The target is a bacterial PTS EIIA type-2 domain-containing protein.

Target sequence: MQVCDILTAHQVSVASEQEGVVRSKADALRRLAALLATGQQGVKSEDIERVLAERERLQSTGVGSGVAIPHGAMEGVERLIGAVLLCPKPIDFDAIDGAPVSILVAVIGPKRATGEHLKTLARISRLLRDETFRRRLLGASTGRAAFELIAAEEGRSVS

Starting minibinder: NEEEEFEEFIAKAEAFLLRYILTEDKEKRRELARKARKLFRSFRNSEISPEAKKAAEEQKEVVEEFIEEEEEQ

Folding the sequences together gives this model.
Amino acid sequence: MQVCDILTAHQVSVASEQEGVVRSKADALRRLAALLATGQQGVKSEDIERVLAERERLQSTGVGSGVAIPHGAMEGVERLIGAVLLCPKPIDFDAIDGAPVSILVAVIGPKRATGEHLKTLARISRLLRDETFRRRLLGASTGRAAFELIAAEEGRSVS
Amino acid sequence: NEEEEFEEFIAKAEAFLLRYILTEDKEKRRELARKARKLFRSFRNSEISPEAKKAAEEQKEVVEEFIEEEEEQ
């Protein structure tokens, strides 16, 4: 399963749009929760936000190189779902390497899928390992353009 | 307490793995792999439930598999 398989273009957002820039870690989690909730019945954005925040308190998911991978597991979610938030103006996310974060990829999954959940998080890290790809992704002007870059990197671009 | 300590261990193991995979520099990745393995060796809380012990072992196995794959190719 690839990273683009847990996304649709509606779950990818660039914070340079008219929706306003992201200004803080809490704001980022709130925005990601709203993206994750899009198209989901019976799962509220506020509940997703709480789950992300609870996990974040245990250990920052800002894993380095400007990347954060907020995540959690919750009841009422039957499959892994994802969201991407791009912040051209990087934010303080309490990242492990002390750097500000500009690429956030969030994942919410079922409580009983711990192995699959971790493998998906690992695939996100592998995708974002390439600095050239991270720069290309941050150059996207819209969420759809960013989603297409992710899909291409995993399927058609082969590198 | 025990449950919270276990959750923090799991979260730290995740963070090490994700950072390891994100890192391009081979020498830095080897350092991170050593730290992750040290973390797993230091977790010896026999006071946790059998279910939690099983979950921790499953996560350790997943982390080791990813490290082995990255080190081989």
């Amino acid at each position: 399963m690839q990273v683009c398989d847990i996304l649709t273009a509606h779950q990818v957002s660039v914070a340079s749009e008219q929706e306003g820039v992201v200004r803080s870690k809490a704001d980022a989690l709130r925005r990601l929760a709203a993206l994750l909730a899009t198209g989901q019945q019976g799962v509220k954005s506020e509940d997703i936000e709480r789950v992300l925040a609870e996990r974040e308190r245990l250990q920052s998911t800002g894993v380095g190189s400007g990347v954060a991978i907020p995540h959690g597991a919750m009841e009422g979610v039957e499959r892994l779902i994802g969201a991407v938030l791009l912040c051209p103006k990087p934010i303080d996310f309490d990242a492990i390497d002390g750097a500000p974060v500009s690429i956030l990829v969030a994942v919410i999954g079922p409580k009983r899928a711990t192995g699959e959940h971790l493998k998906t998080l690992a695939r996100i890290s592998r995708l974002l390992r390439d600095e050239t790809f991270r720069r290309r992704l941050l150059g996207a002007s819209t969420g759809r353009a960013a989603f297409e870059l992710i899909a291409a990197e995993e399927g058609r671009s082969v590198s | 307490n025990e449950e919270e300590e276990f959750e923090e261990f799991i979260a730290k193991a995740e963070a090490f793995l994700l950072r390891y995979i994100l890192t391009e520099d081979k020498e830095k990745r080897r350092e991170l792999a050593r730290k992750a393995r040290k973390l797993f060796r230091s977790f010896r809380n026999s006071e946790i439930s059998p279910e939690a012990k099983k979950a921790a072992e499953e996560q350790k196995e997943v982390v080791e598999e990813f490290i082995e794959e990255e080190e081989e190719q």

All structures and effects on binding described here are a model's predictions, and none was measured.

## Trial 1

E8Y/L22S/E24Q finished about level in the prediction with the starting design, which stayed the reference. The binder's Leu22, on helix 1, had lain against target Val63, Gly64, Val67, Ser125 and Leu128. Serine kept only Val63 but hydrogen-bonded to its backbone, perhaps offsetting the lost packing. Binder Gln24 only grazed target Arg129, and Tyr8 made no lasting contact.

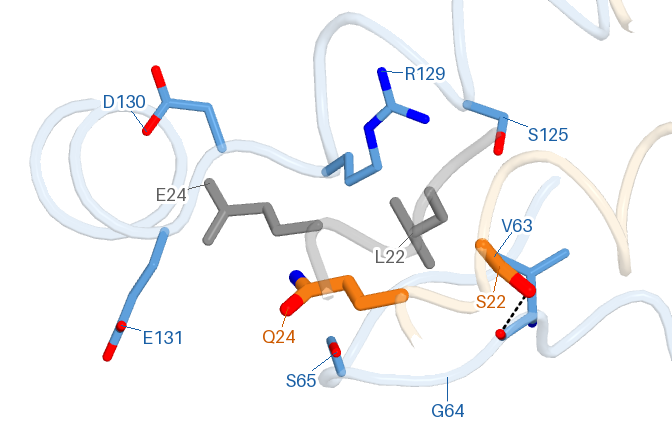
L22S and E24Q near target Val63, Ser125 and Arg129, with old side chains gray, new ones orange and target residues blue. In every panel, a dashed line is a polar contact in that particular model; only those that persist from model to model count as bonds in the text.

## Trial 2

K12E/E14D/E24D came out behind in the prediction. Like the glutamate before it, binder Asp14 formed a salt bridge with target Arg55 and a hydrogen bond with His71. Binder position 12 stayed peripheral, while Asp24 largely let go of target Arg129. Aspartate's shorter reach and weaker helix preference may have mattered, but the contacts don't settle it.

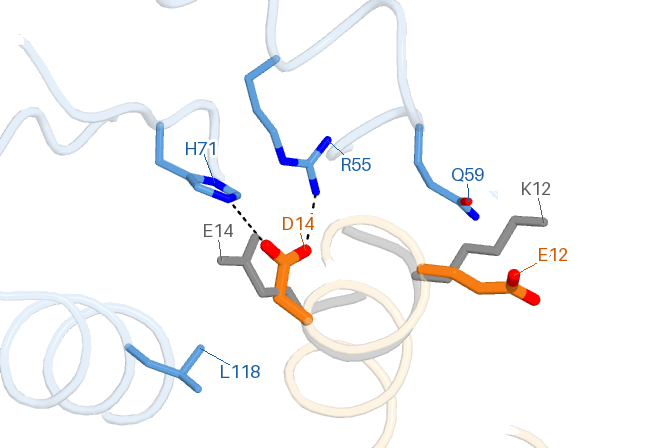
E14D and K12E beside target Arg55, Gln59 and His71.

## Trial 3

With E7I/L17I/R19L, the modelled interface deteriorated. Binder Ile7 and Leu19 found hydrophobic partners in target Leu58 and Ile96. However, the binder lost Arg19's hydrogen bond to the backbone of target Val63, and Ile17, branching closer to the helix, hardly reached target Leu118, where leucine had rested. Those losses presumably outweighed the gains.

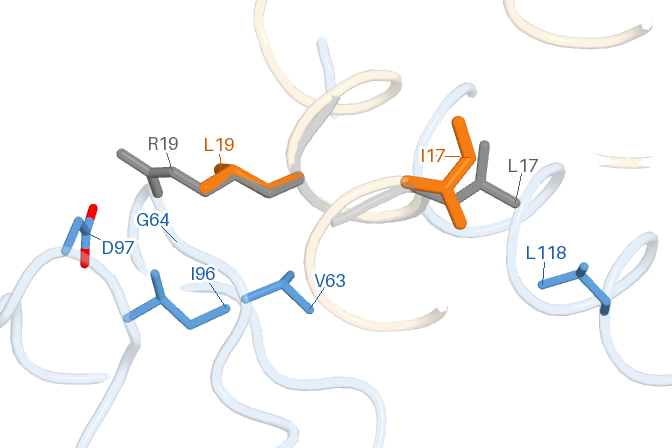
R19L and L17I with target Val63, Ile96 and Leu118.

## Trial 4

R19S/I21Q/R29Y gave a poorer predicted binder. Binder Ile21 had covered Ala122, Ser125 and Arg126 on a target helix. Glutamine traded that packing for a hydrogen bond to Arg126, plausibly a bad exchange where nonpolar surface could be buried. Binder Ser19 still bonded to the backbone of target Val63, and Tyr29 had no steady partner.

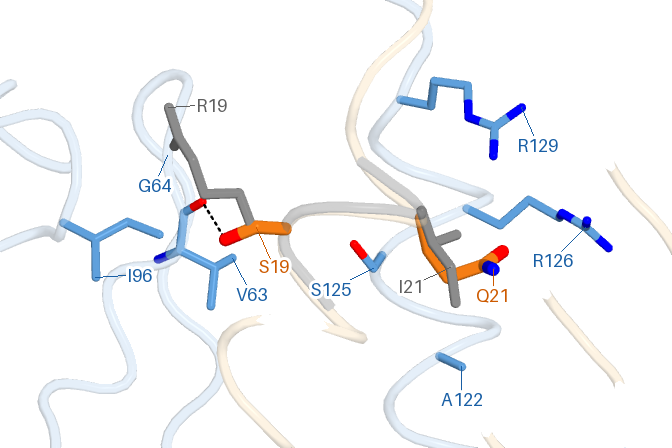
I21Q and R19S with target Val63, Ala122, Ser125 and Arg126.

## Trial 5

F66L came out ahead in the prediction and became the reference. On binder helix 3, phenylalanine had sat against target Lys119 and Ala122, whereas leucine met Leu118 and Ala122. Target Lys119 now touched binder Val62 and formed a salt bridge with Glu65. The smaller, branched side chain probably let the helices settle together more comfortably than the ring did.

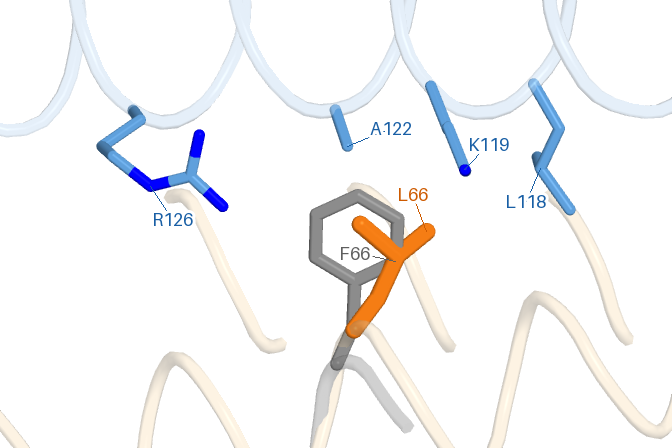
F66L facing target Leu118, Lys119 and Ala122.

## Trial 6

V62T left the modelled interface essentially unchanged and was not kept. Threonine has nearly valine's shape, and it leaned on the same target residues, Leu118 and Lys119. This spot on binder helix 3 apparently tolerated a hydroxyl without benefiting from it.

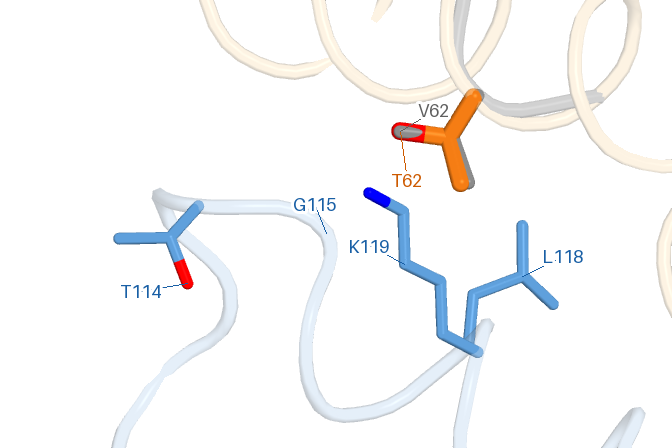
V62T beside target Leu118 and Lys119.

## Trial 7

E7A/E24K/L66F fell behind the reference in the prediction. Binder Lys24 turned a like-charge encounter with target Asp130 into a salt bridge, and Ala7 touched target Leu58. Binder Phe66, though, returned to target Lys119 and Ala122. Since this undid the gain of trial 5, the ring was the likeliest cause.

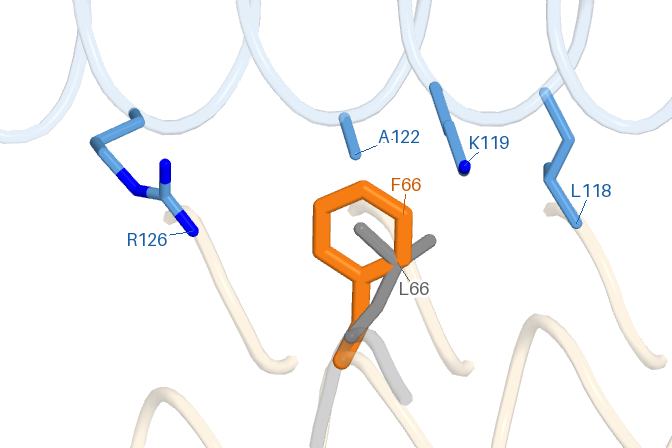
L66F with target Leu118, Lys119 and Ala122.

## Trial 8

The modelled interface deteriorated with E7Q/R29K/E70K. Binder Glu70, on helix 3, had formed salt bridges with target Arg126 and Arg129. Lysine removed them and placed a positive charge near Arg129, which probably explains much of the decline. Binder Lys29 kept the like-charge pairing that arginine had with Arg129, and Gln7 remained marginal.

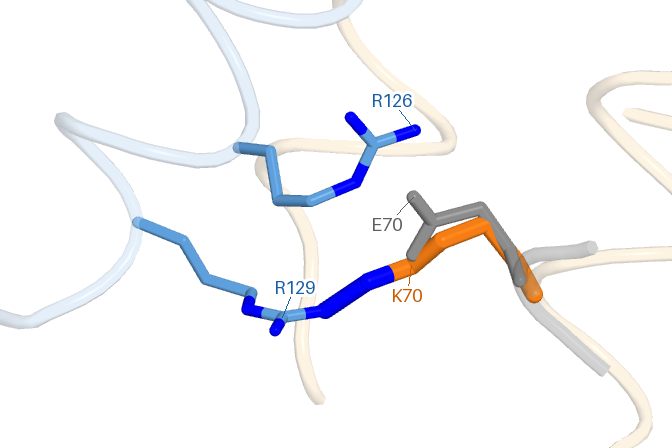
E70K opposite target Arg126 and Arg129.

## Trial 9

T23S/E24K made no real difference to predicted binding, so the reference stood. In the binder loop after helix 1, Ser23 brushed target Arg129 just as threonine had. Lys24 again paired with target Asp130, but salt bridges at an interface's edge compete with water and often add little.

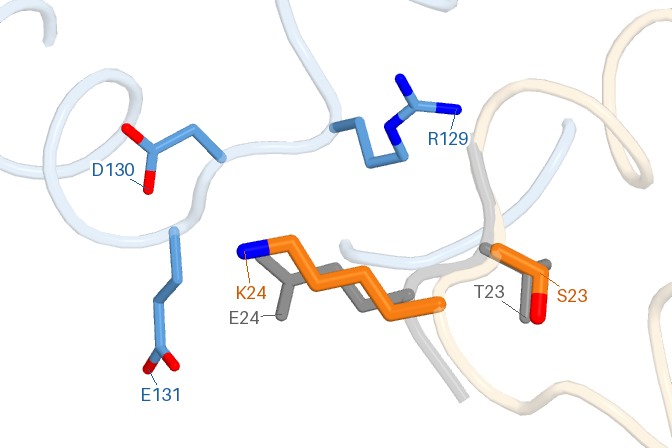
E24K and T23S near target Arg129 and Asp130.

## Trial 10

E7W/A11S tied with the reference in the prediction and was set aside. Binder Ser11 rested on target Leu58 as alanine had, so either small residue seemed to fit. Despite its size, binder Trp7 only skimmed Leu58, suggesting little to gain at this end of helix 1.

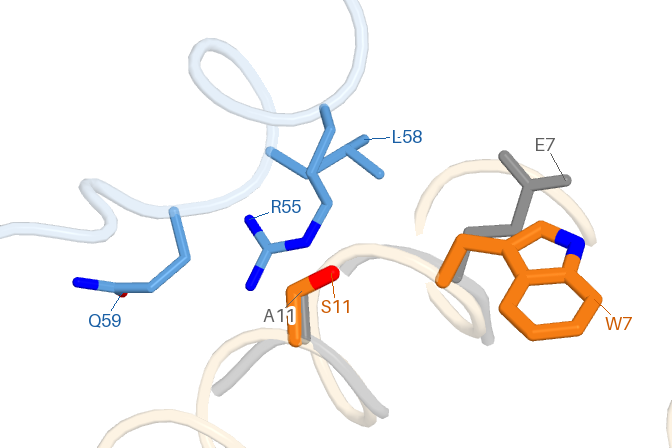
A11S and E7W beside target Arg55 and Leu58.

## Trial 11

L66F/E69M was a poorer predicted binder. Binder Phe66 touched only target Ala122, Met69 gave up glutamate's faint contact with target Arg126, and the salt bridge from binder Glu65 to target Lys119 disappeared. The result again fitted a preference for leucine at position 66, though a share from E69M could not be excluded.

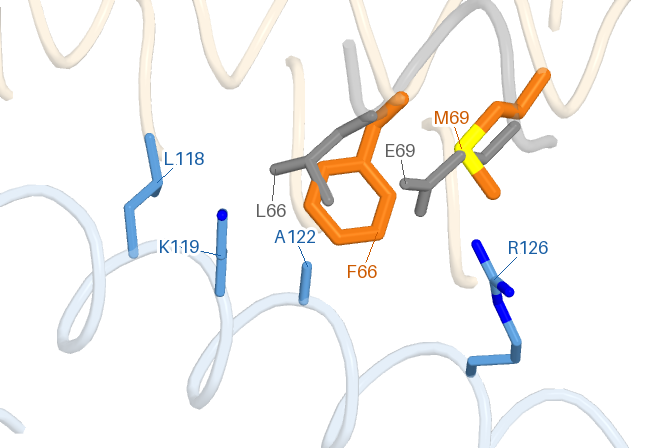
L66F and E69M with target Lys119, Ala122 and Arg126.

## Trial 12

A15L/R29Q/E58H came out behind in the prediction. Binder Leu15 reached beyond alanine's partner, target Gln59, to Val63 and Ile96, while binder Arg19 lost its packing on Val63. The larger residue may simply have crowded out its neighbour. Binder Gln29 and His58 made only glancing contacts, so the cause remained uncertain.

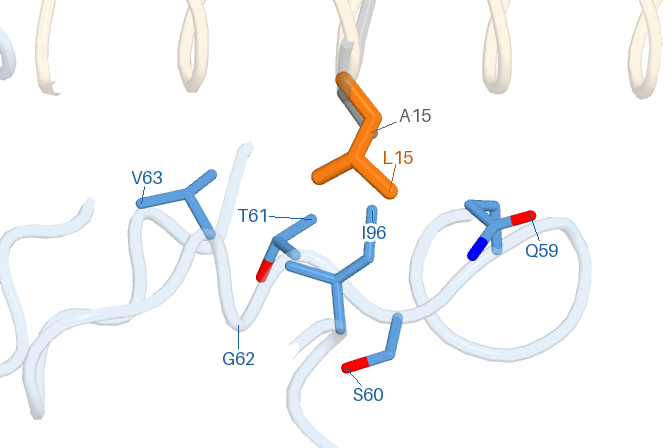
A15L near target Gln59, Val63 and Ile96.

## Trial 13

With L17Y/R29H, the modelled interface deteriorated. Binder Tyr17 only grazed target Leu118 and Ala122, and the binder also lost the contacts of Ile21 with Ala122 and Leu66 with Leu118. The ring may have fitted poorly in this hydrophobic cluster. Binder His29 removed the like-charge pairing with target Arg129 but scarcely touched it.

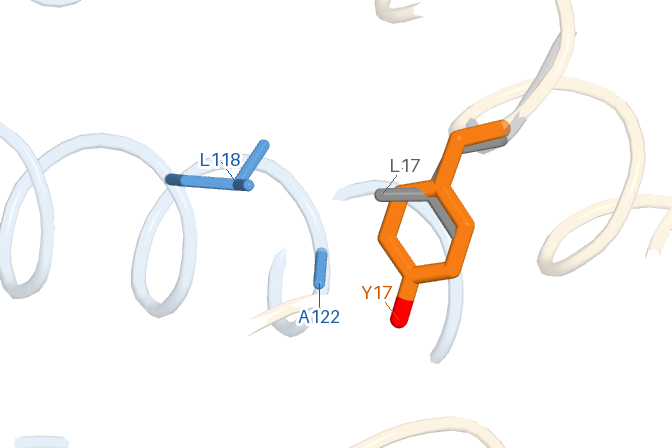
L17Y facing target Leu118 and Ala122.

## Trial 14

L22I was neither a better nor a poorer predicted binder, and leucine stayed. Binder Ile22 kept target Val63, Val67 and Leu128, exchanging Gly64 and Ser125 for Arg129. Together with the serine in trial 1, this suggested a forgiving position despite its hydrophobic surroundings.

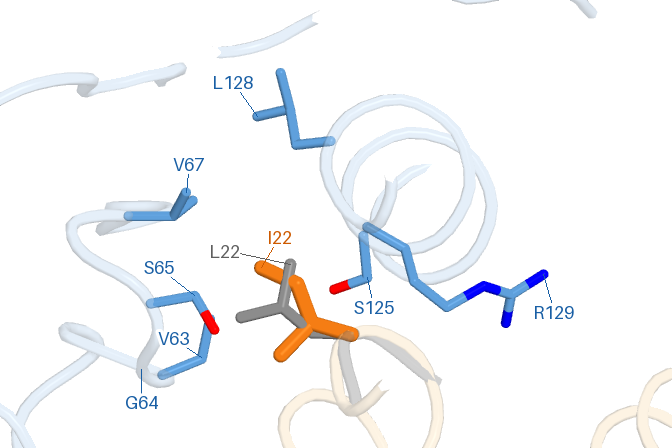
L22I among target Val63, Val67, Leu128 and Arg129.

## Trial 15

A13I/I21F came out far ahead in the prediction and became the reference. Binder Phe21 had the same partners as isoleucine, lying on target Ala122, Ser125 and Arg126 and hydrogen-bonding to Arg129 through the backbone. Target Arg129 also gained a backbone hydrogen bond with binder Thr23 and packing from Arg29, although the Glu65 salt bridge and the Leu66 contact with target Leu118 were lost.

A broad ring plausibly covered this patch more fully. Binder Ile13 had no steady target contact but could have stabilized the fold, and the edits were never separated.

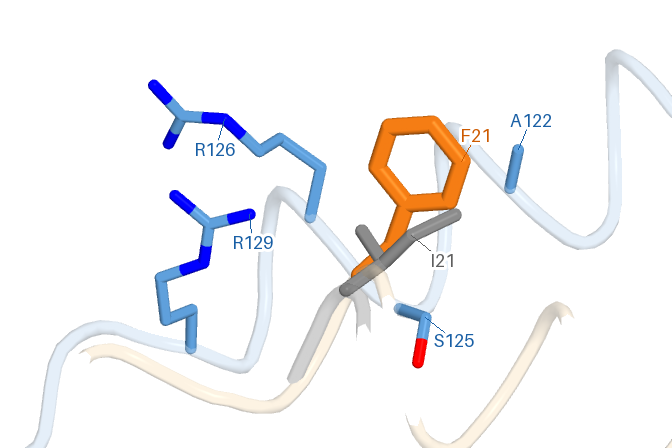
I21F against target Ala122, Ser125, Arg126 and Arg129.

## Trial 16

F21Y/L66M/E70L gave a much poorer predicted binder. Binder Tyr21 kept the ring's packing but lost the backbone bond to target Arg129, which also parted from binder Thr23 and Arg29. Neither Met66 nor Leu70 held on to the target, so the salt bridges to its Arg126 and Arg129 vanished. With so much lost together, the tyrosine hydroxyl could not be singled out.

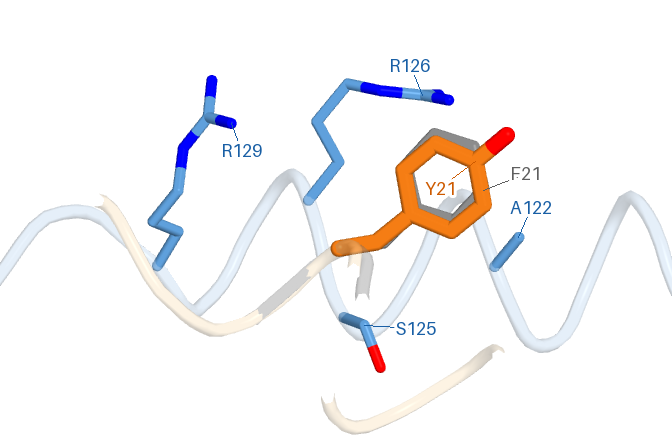
F21Y with target Ala122, Ser125, Arg126 and Arg129.

## Trial 17

Under E24A/Q59I/E70D the modelled interface held steady, and the reference was retained. Binder Asp70 preserved the salt bridges to target Arg126 and Arg129, suggesting that charge mattered more than length there. Binder Ala24 barely reached Arg129, and Ile59 met target Thr114 where glutamine had met Leu118.

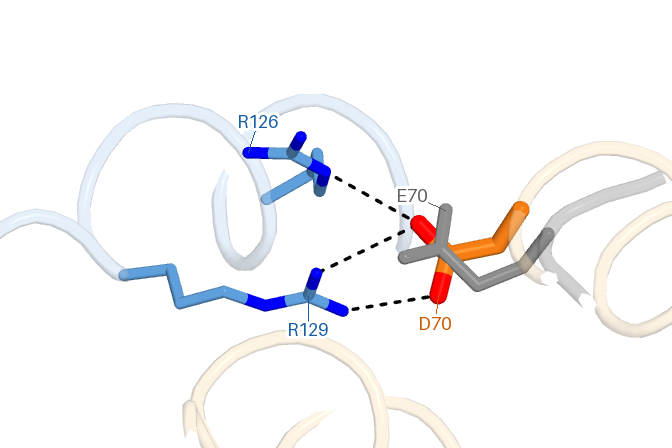
E70D opposite target Arg126 and Arg129.

## Trial 18

The modelled interface deteriorated sharply with Y20V/L66Y. Binder Tyr66 lay on target Lys119 and Ala122, as the less favored phenylalanine had. Binder Val20 lost tyrosine's light touch on target Arg129, and the contacts of binder Thr23 and Arg29 with that arginine went too. A ring at 66 may again have fitted badly, or Tyr20 may have supported the nearby loop.

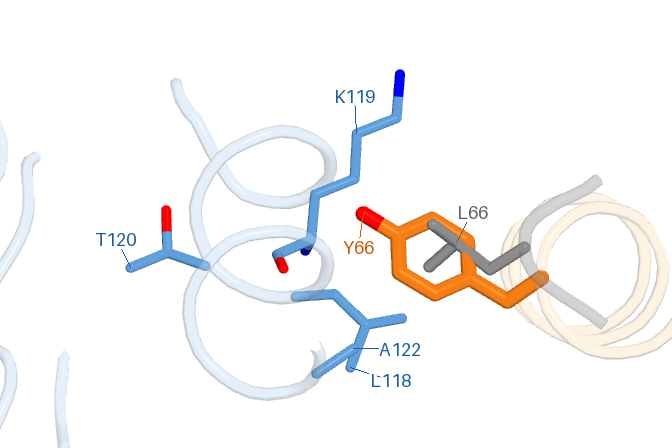
L66Y beside target Leu118, Lys119 and Ala122.

## Trial 19

L18M/A52Y/I67V was a better predicted binder and became the reference. Binder Met18 kept leucine's packing on target Val63, Ile69 and Leu121 and its backbone hydrogen bond to Ser125, while also reaching His71. A longer, flexible side chain may have filled this pocket better. Tyr52 and Val67, on binder helix 3, had no steady target contact, but indirect contributions remained possible.

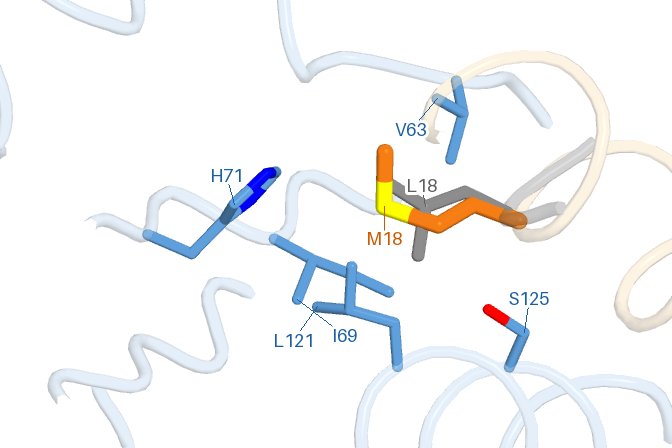
L18M among target Val63, Ile69, His71 and Leu121.

## What the predictions favor

The best design came from trial 19 and carried A13I/L18M/I21F/A52Y/L66L's parent edit F66L/I67V. It was a far better predicted binder than the start, with a confidently modelled interface.

Final sequence: NEEEEFEEFIAKIEAFLMRYFLTEDKEKRRELARKARKLFRSFRNSEISPEYKKAAEEQKEVVEELVEEEEEQ

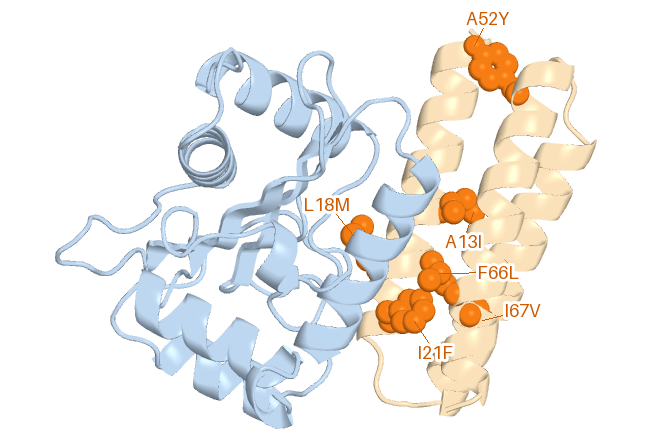
The final complex, with the target pale blue, the binder pale orange and side chains that differ from the start as orange spheres.

The predictions favor a hydrophobic face on binder helix 1: Leu17 on target Leu118, Met18 among Val63, Ile69, His71 and Leu121, and Phe21 across Ala122, Ser125 and Arg126. Met18 and Phe21 both arrived with other edits, so their individual value is inferred. The clearest evidence is for leucine over phenylalanine at binder position 66.

Around that core, the modelled interface pairs acidic binder residues with target arginines: Glu14 with Arg55, and glutamate or aspartate at 70 with Arg126 and Arg129. Backbone hydrogen bonds link binder Phe21 and Thr23 to Arg129. Binder positions 11, 22, 24 and 62 accepted substitutions with little predicted effect.

The predictions argue against rings at binder position 66 and against removing the negative charge at 70. More tentatively, since these came only in combinations, they disfavor aspartate at 14, leucine at 15, glutamine at 21, and replacing Leu17, Arg19, Tyr20 or Arg29.